# Redesigning a minibinder against a bacterial NTF2 family protein

The target was a bacterial protein of the nuclear transport factor 2 (NTF2) family, and the sequence used may represent just one domain.

Target sequence: MGIAENKQVVSGFIDALSSGNLKALDAALAEDATWWLPGSLPVSGTHRGKKGIFEGFLAKAGPLFQPGSLAIEVRNTIAEGDCVAVEWIARGKTVKGKPYENYYHIMFEVKNGKVQTVREYVDTLYAKEVLFS

The site was mostly helical, taking in target Leu22, Lys23 and Asp26 and a stretch from Lys50 to Leu64. Loops supplied Pro42, Val43, Phe65, Pro67 and Phe132. The surface thus combined nonpolar patches with exposed charges.

Starting binder, 66 residues: DEDAFDLNEELLEEFRKVKSPEEALKLFKRYKKRFGGYPSALLFFEYLYEKKFGGSSEELIKIFKQ

Predicted complex (target, then binder):
């Protein structure tokens, strides 16, 4: 697939993530996809396969936000080969009522029209303080 | 502090062991009561329920809304 098609796959994935469209997220991921987060959060590390991603990461972190409150502002997208790098700001409200605003740089790899890998670089100190404590 | 995350993790682990829709609904009712109110995780459990059992999550929605 070309760079334009890879950007479209990633754009659709981000839309699904921000809207909480779990069926669209599932459809966009490769069956053996991986999603990695750095640091020492409870959800840090590599989540493998759709089951690992949904049960090990998304279902644990997503419910910490009020439904419908999460909005993703894409600031830049760069693509080469199978890679798509995205800079975004995520804003929302936690279930405890705190505002959340964090800064992300995510490397995606796209294969066969599916998101194959996600490497999610984020301010983990902020996330730990606002979401996980 | 960690109550929502820890309780949600416990629920997810128990859901993995569930073998029927009836067991899932019983588990869901138990956790709704234990938390004094259900957290905003319903969408994830509806998705997981539908994926595991192939049926409608309508009863889960009904339990949540009262």
């Amino acid at each position: 697939m070309g760079i334009a098609e890879n950007k479209q796959v990633v754009s659709g994935f981000i839309d699904a993530l921000s809207s909480g469209n779990l069926k669209a997220l599932d459809a966009a991921l490769a069956e053996d996809a991986t999603w990695w987060l750095p640091g020492s959060l409870p959800v840090s590390g590599t989540h493998r396969g759709k089951k690992g991603i949904f049960e090990g990461f998304l279902a644990k972190a997503g419910p910490l936000f009020q439904p419908g409150s999460l909005a993703i502002e894409v600031r830049n997208t760069i693509a080469e080969g199978d890679c798509v790098a995205v800079e975004w700001i995520a804003r929302g409200k936690t279930v405890k009522g705190k505002p959340y605003e964090n800064y992300y740089h995510i490397m995606f790899e796209v294969k066969n029209g599916k998101v194959q890998t996600v490497r999610e670089y984020v301010d983990t100190l902020y996330a730990k303080e606002v979401l996980f404590s | 502090d960690e109550d929502a995350f820890d309780l949600n993790e416990e629920l997810l682990e128990e859901f993995r062991k569930v073998k029927s829709p009836e067991e899932a609904l019983k588990l869901f009712k138990r956790y709704k009561k234990r938390f004094g109110g259900y957290p905003s995780a319903l969408l994830f459990f509806e998705y997981l329920y539908e994926k595991k059992f192939g049926g409608s999550s309508e009863e889960l929605i009904k339990i949540f809304k009262q």

The binder met this surface with two helices. Its helix 1 ran past target Glu55, Ala59 and Lys60, while its helix 3 reached from target Pro63 and Pro67 to Leu22 and Asp26. Each round altered the best binder so far, called the working design. All structures and binding outcomes here came from computation, and none was measured.

## Round 1: N8A

The N8A variant was predicted to bind more strongly than the starting design. In helix 1, binder Asn8 had formed a hydrogen bond to the backbone of target Ala59, whereas alanine only brushed target Ala59, Lys60 and Pro63. Binder Tyr38 and Pro39 also gained contact with target Val95 and Pro67, respectively. A small, helix-favoring residue may have let the surfaces settle together, outweighing the lost bond. N8A entered the working design.

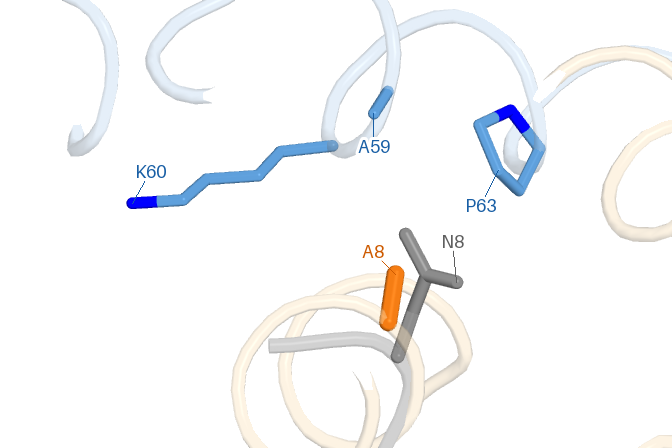
N8A beside target Ala59, Lys60 and Pro63, with the old side chain in gray, the new one in orange and target residues in blue. In every panel, a dashed line is a polar contact in that particular model; a bond that most other predictions lack is treated as absent in the text.

## Round 2: F5I/L12A

F5I/L12A severely impaired predicted binding, and the complex could not be modelled with confidence. Binder Phe5 had rested among target Pro42, Val43, Lys60 and Phe132, and binder Leu12 against target Glu55. Shrinking both probably stripped too much nonpolar surface from helix 1, though their separate effects were unknown. Neither change was kept.

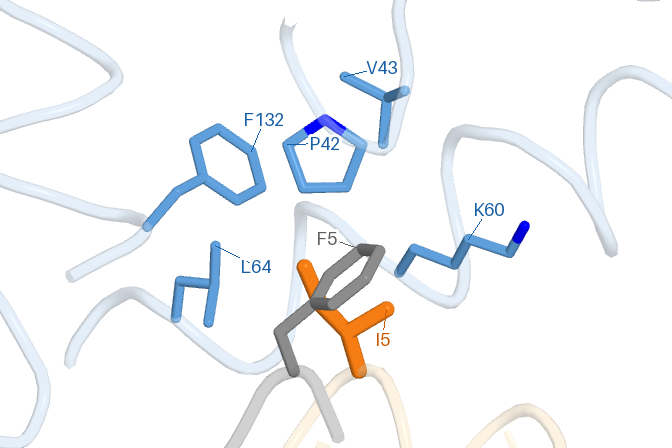
F5I with target Pro42, Val43, Lys60, Leu64 and Phe132.

## Round 3: A4K/F5Y/A8L/F44D

For A4K/F5Y/A8L/F44D, computed binding was far weaker, with no reliable pose. Binder Ala4 and Ala8, both lightly touching the target near Pro63, became bulky, and binder Phe5 gained a hydroxyl. In helix 3, a charge replaced binder Phe44, which had covered target Leu22, Leu58, Ala59, Gly62 and Pro63. Crowding or charge burial could each have contributed. The variant was dropped.

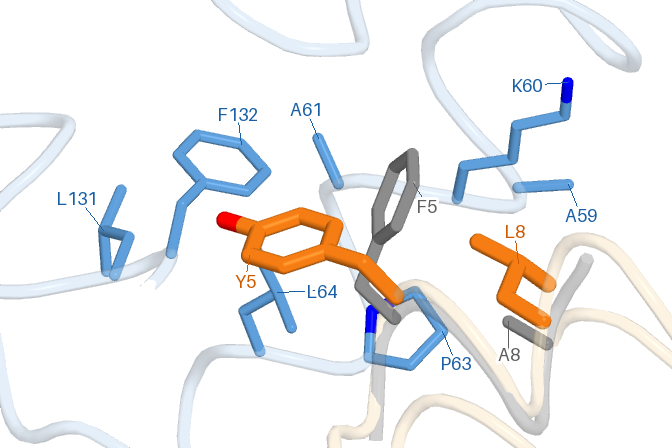
F5Y and A8L laid onto the earlier design's pose, near target Ala59, Lys60, Pro63, Leu64 and Phe132.

## Round 4: F44I

With F44I on the binder, predicted binding stayed about level with the working design. Isoleucine still reached target Leu22, Ala59 and Gly62 but lost Leu58 and Pro63. This suggested that the patch accepted a smaller hydrophobic side chain and did not strictly need a ring. Phe44 stayed.

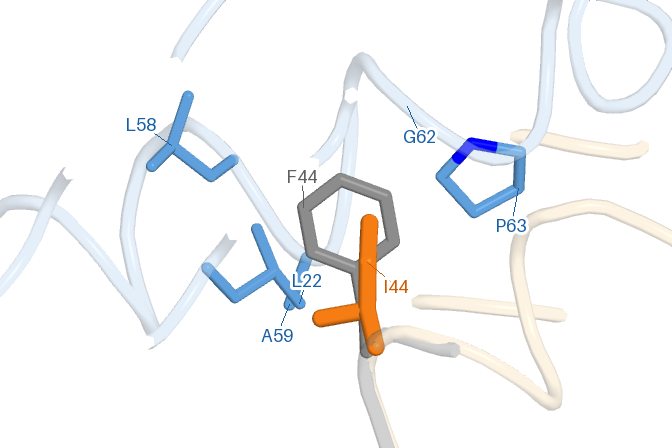
F44I with target Leu22, Leu58, Ala59, Gly62 and Pro63.

## Round 5: K51F

What K51F did to predicted binding was weaken it sharply, leaving no trustworthy pose. Binder Lys51, in helix 3, had made a salt bridge with target Asp26. Phenylalanine could not pair with that carboxylate and may have hindered its access to water. Since the change came alone, it was good evidence that this position mattered, and the lysine was retained.

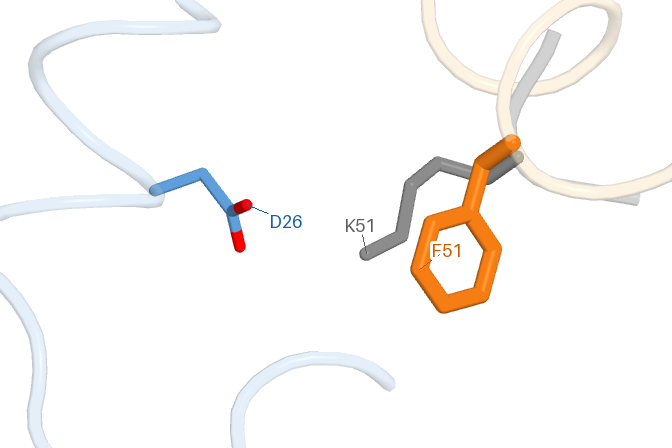
K51F beside target Asp26.

## Round 6: A8T/F44D

The A8T/F44D variant was expected to bind far more weakly than the working design, and its placement was uncertain. Threonine put a branched side chain at binder position 8, close to target Ala59 and Lys60. Aspartate again replaced the ring facing target Leu22 and Leu58. Burying a carboxylate there was a plausible cause, although F44D was never tested alone. Both changes were discarded.

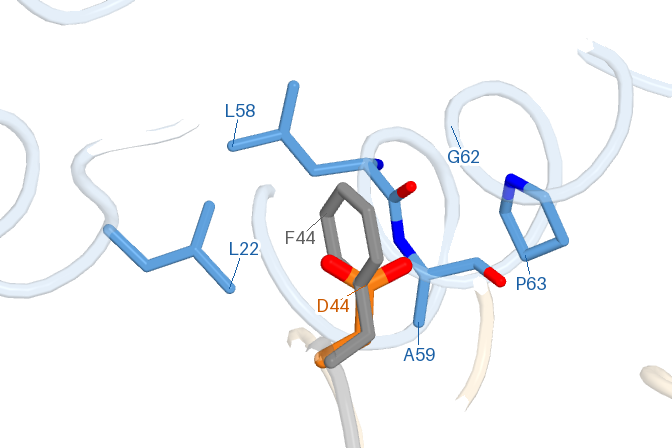
F44D with target Leu22, Leu58, Ala59, Gly62 and Pro63.

## Round 7: S40V/Y47F

S40V/Y47F improved predicted binding. Both changes in helix 3 gave up a hydroxyl. Binder Ser40 had touched target Pro63 and hydrogen-bonded to the backbone of Phe65, while valine lay against target Gly62, Pro63 and Pro67. Binder Phe47 lost the tyrosine's hydrogen bond to target Asp26, but kept contact with Leu22, Asp26 and Phe54 and added Lys23.

Elsewhere, binder Leu12 reached target Ala59, binder Lys51 lay closer against target Asp26, and binder Arg16 approached the like-charged target Lys51. Broader nonpolar contact apparently repaid the lost bonds, though neither change could be credited separately. Both were carried forward.

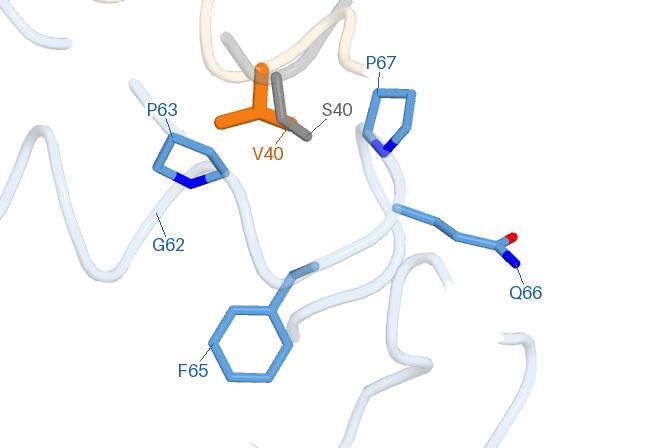
S40V with target Gly62, Pro63, Phe65, Gln66 and Pro67.

## Round 8: R16Y/L48I

Computed binding for R16Y/L48I was much weaker, and no dependable complex emerged. Binder Arg16 had formed a salt bridge with target Glu55, and binder Leu48 had leaned on the same glutamate. Tyrosine removed the possible repulsion from target Lys51 but also the bridge, while isoleucine reshaped the neighboring contact. Disturbing both partners of Glu55 may have been too costly. The working design stood.

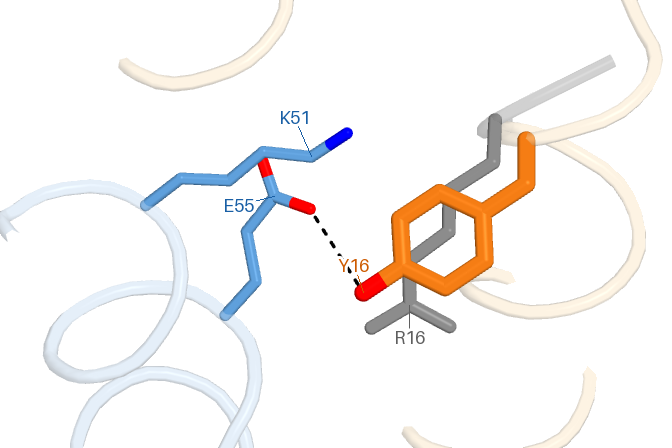
R16Y with target Lys51 and Glu55.

## Round 9: A4S/A8E/R16K/L48A

With A4S/A8E/R16K/L48A, predicted binding fell far below the working design, without a credible pose. Binder position 16 stayed positive, but lysine might not have matched arginine's reach to target Glu55, and alanine removed most of binder Leu48's surface there. Binder positions 4 and 8, near target Pro63, became polar and charged, respectively. No single cause could be identified, and nothing was kept.

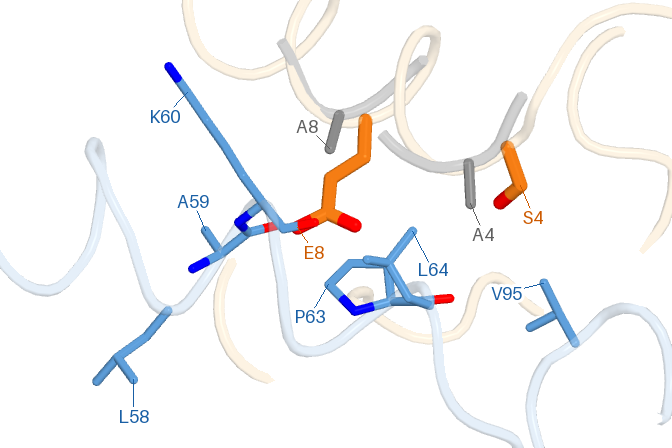
A8E and A4S laid onto the earlier design's pose, near target Ala59, Lys60, Pro63, Leu64 and Val95.

## Round 10: F5N/L12F/V40I/L43F

The predicted effect of F5N/L12F/V40I/L43F was to weaken binding greatly, and the pose became unreliable. Asparagine removed the binder ring beside target Pro42 and Phe132. The other changes added bulk to binder Leu12 near target Ala59, binder Val40 near the target prolines, and binder Leu43, which had only grazed target Leu22. Lost contact and crowding were both possible explanations. The set was rejected.

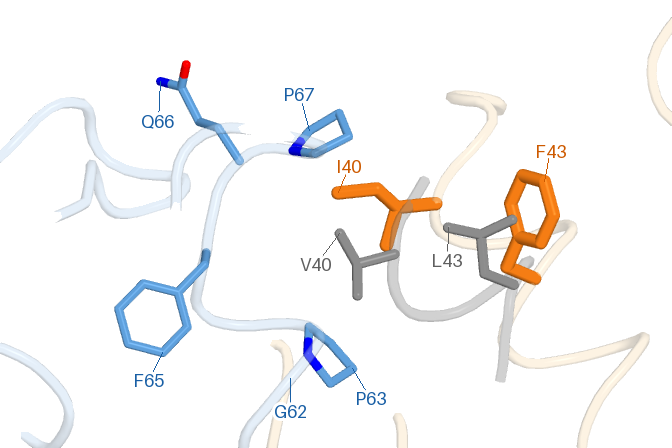
V40I and L43F laid onto the earlier design's pose, near target Gly62, Pro63, Phe65 and Pro67.

## Round 11: G55V/S57A

The G55V/S57A variant was predicted to bind more strongly than the working design. Both positions lay in a binder loop and had no lasting target contact before or after. Binder Phe44 even lost contact with target Gly62 and Pro63, so the contacts did not explain the gain. An effect on the binder's own fold was conceivable. Both changes were adopted.

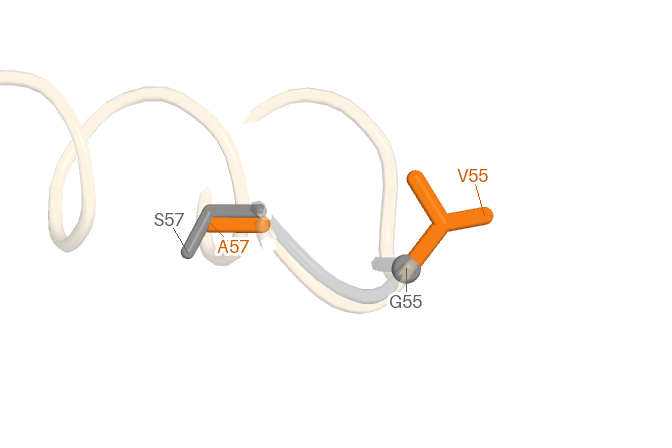
G55V and S57A, with no target residue close enough to be drawn.

## Round 12: F5N/A41R

F5N/A41R badly impaired modelled binding and left the pose unresolved. Binder Phe5 again gave up its nonpolar contacts around target Pro42, Val43 and Phe132. A long, charged arginine also replaced binder Ala41 against target Pro63, which offered no complementary charge. Either could have been responsible, and neither was retained.

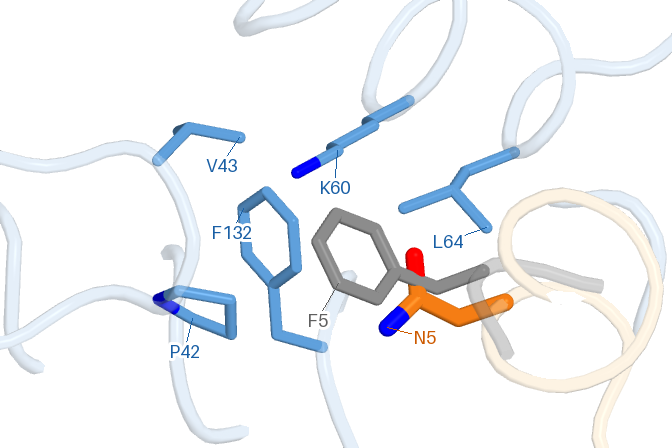
F5N with target Pro42, Val43, Lys60, Leu64 and Phe132.

## Round 13: A41L

For A41L, the computation gave tighter binding. Like the alanine before it, binder Leu41 sat against target Pro63, and binder Phe44 regained its own contact with that proline. The larger hydrophobic side chain probably covered the proline ring more fully. It also showed that position 41 had room for more than a methyl group. A41L joined the working design.

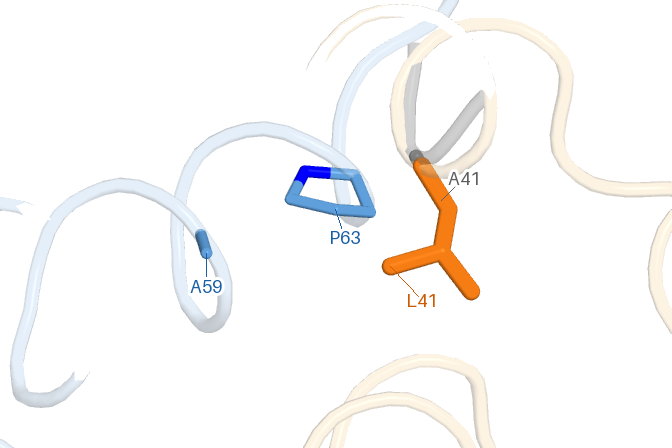
A41L with target Ala59 and Pro63.

## Round 14: A8G/L43I

With A8G/L43I on the binder, predicted binding went down. Binder Ala8 had by now settled against target Lys60, and glycine lost that contact. Binder Ile43 only skimmed target Leu22, as leucine had. Binder Phe5 also lost target Val43, and binder Leu12 lost target Ala59. This pattern was consistent with glycine loosening helix 1, although L43I could not be excluded. The pair was set aside.

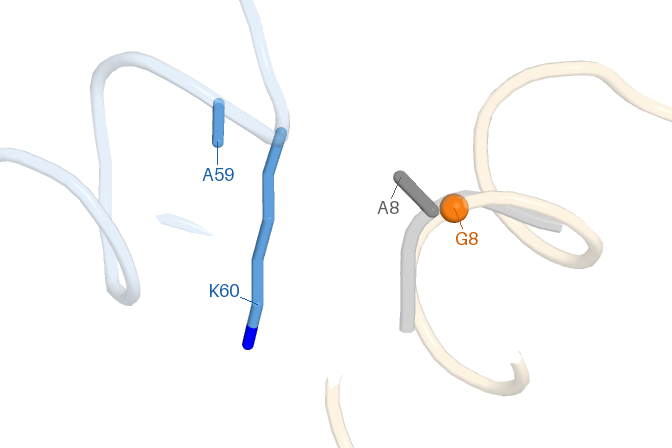
A8G with target Ala59 and Lys60.

## Round 15: K29R

K29R left predicted binding essentially as it was. Binder position 29, in helix 2, made no sustained target contact with either side chain, and the charge was preserved. Binder Arg16 came near target Lys51 again, without evident cost. Lys29 stayed.

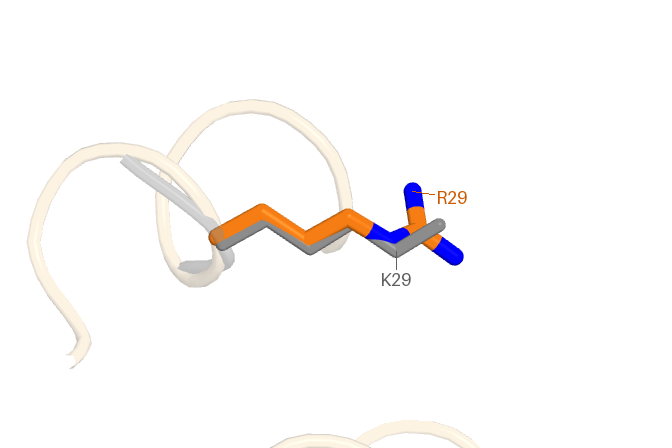
K29R, with no target residue near enough to be drawn.

## Round 16: D1G/F44Q

The D1G/F44Q variant was expected to bind more weakly than the working design. The binder's first residue had no steady target contact in either form. Binder Gln44 kept target Leu22 and Ala59 and hydrogen-bonded to the backbone of Leu58, but lost the ring's nonpolar contacts with Leu58 and Pro63. Isoleucine had lost those too without penalty, so polarity at position 44 seemed the likelier problem. Neither change was kept.

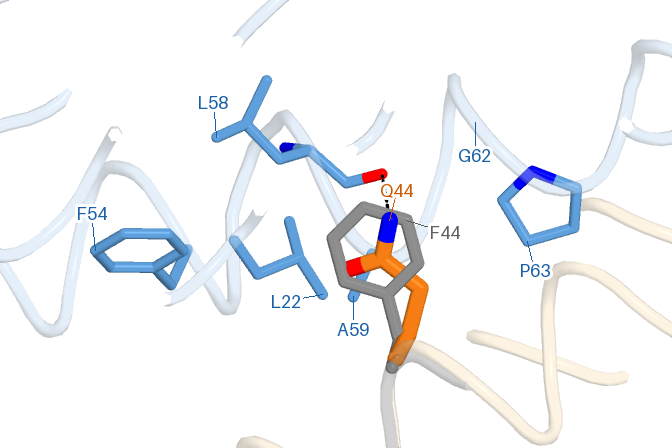
F44Q with target Leu22, Phe54, Leu58, Ala59, Gly62 and Pro63.

## Round 17: A8H

A8H greatly impaired predicted binding. Binder Ala8 had simply touched target Lys60, whereas histidine contacted Lys60 and Pro63 and hydrogen-bonded to the backbone of Ala59 and Lys60. Its surroundings shifted, however. Binder Phe5 exchanged target Val43 for Leu64, binder Arg16 approached the positive target Lys60, and target Gly62 lost binder Val40 while gaining binder Phe44.

The larger polar residue may have forced a poorer overall fit. As with the original asparagine, hydrogen bonding here came with weaker predicted binding than alanine gave. Ala8 remained.

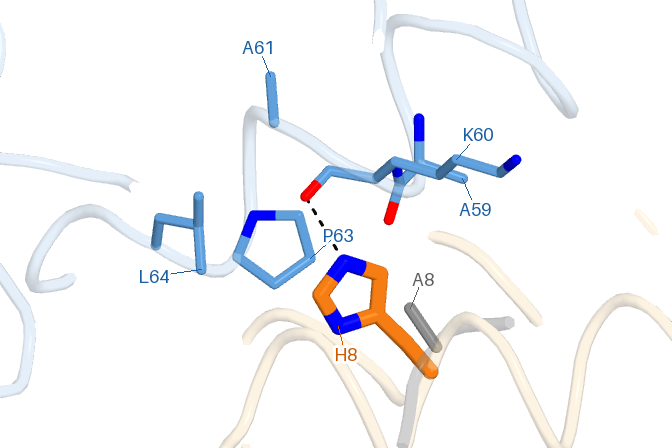
A8H with target Ala59, Lys60, Ala61, Pro63 and Leu64.

## Round 18: V18T/F35L/P39K/L43Q

Computed binding for V18T/F35L/P39K/L43Q was tighter. Binder positions 18, in a loop, and 35, in helix 2, stayed clear of the target. Binder Lys39 touched target Pro67 as proline had, and binder Gln43 remained marginal to target Leu22. Binder Tyr38 lost target Val95, and binder Arg16 again neared target Lys51. These contacts did not account for the improvement, and no change could be singled out. All four were carried forward.

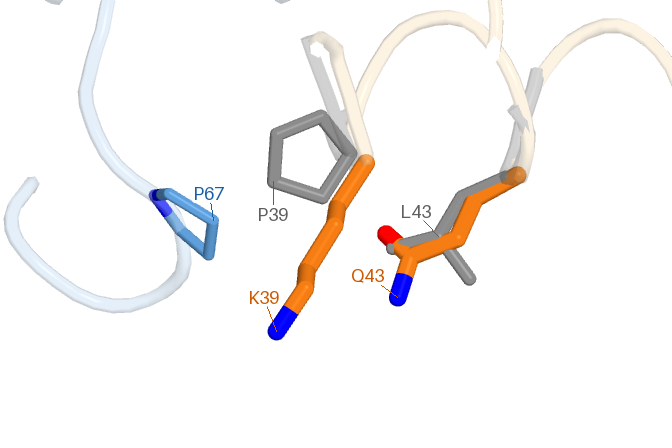
P39K and L43Q with target Pro67.

## The resulting design

The best design overall combined N8A/V18T/F35L/P39K/S40V/A41L/L43Q/Y47F/G55V/S57A. Its predicted binding was far stronger than that of the starting binder, and its interface was modelled with confidence.

Final sequence: DEDAFDLAEELLEEFRKTKSPEEALKLFKRYKKRLGGYKVLLQFFEFLYEKKFGVSAEELIKIFKQ

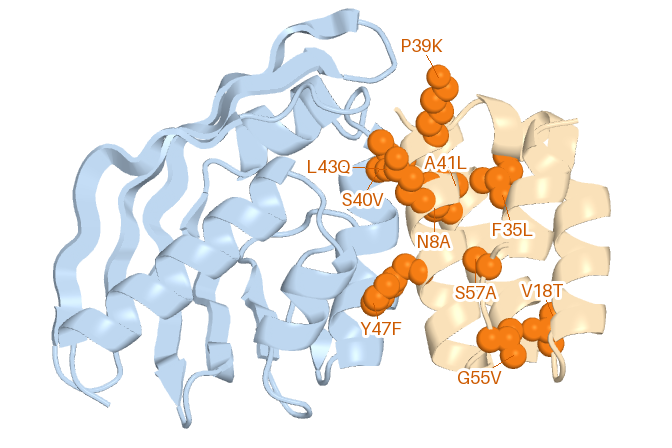
The whole final complex, with the target in pale blue, the binder in pale orange and side chains differing from the start as orange spheres.

## What this target wants from a binder

On binder helix 3, the predictions favored a hydrophobic face: Val40 and Leu41 against target Pro63, Phe44 over target Leu22, Leu58 and Ala59, and Phe47 beside target Leu22 and Phe54. Isoleucine was tolerated at position 44, but every variant with a polar or charged residue there fared worse.

On binder helix 1, they favored alanine at position 8, where asparagine and histidine did worse despite hydrogen bonding. Binder Phe5, by target Pro42, Val43 and Phe132, and binder Leu12, by target Glu55, Ala59 and Lys60, seemed best preserved, although they were only ever changed in combinations.

Around this core, the favored design kept salt bridges from binder Glu9, Arg16, Glu50 and Lys51 to target Lys60, Glu55, Lys23 and Asp26, respectively, with binder Leu48 also resting against target Glu55. Only the Lys51 bridge was probed alone, and replacing that lysine with phenylalanine was very costly. Overall, the predictions argued against removing these charge pairs, crowding position 8 or trading nonpolar coverage for a hydrogen bond.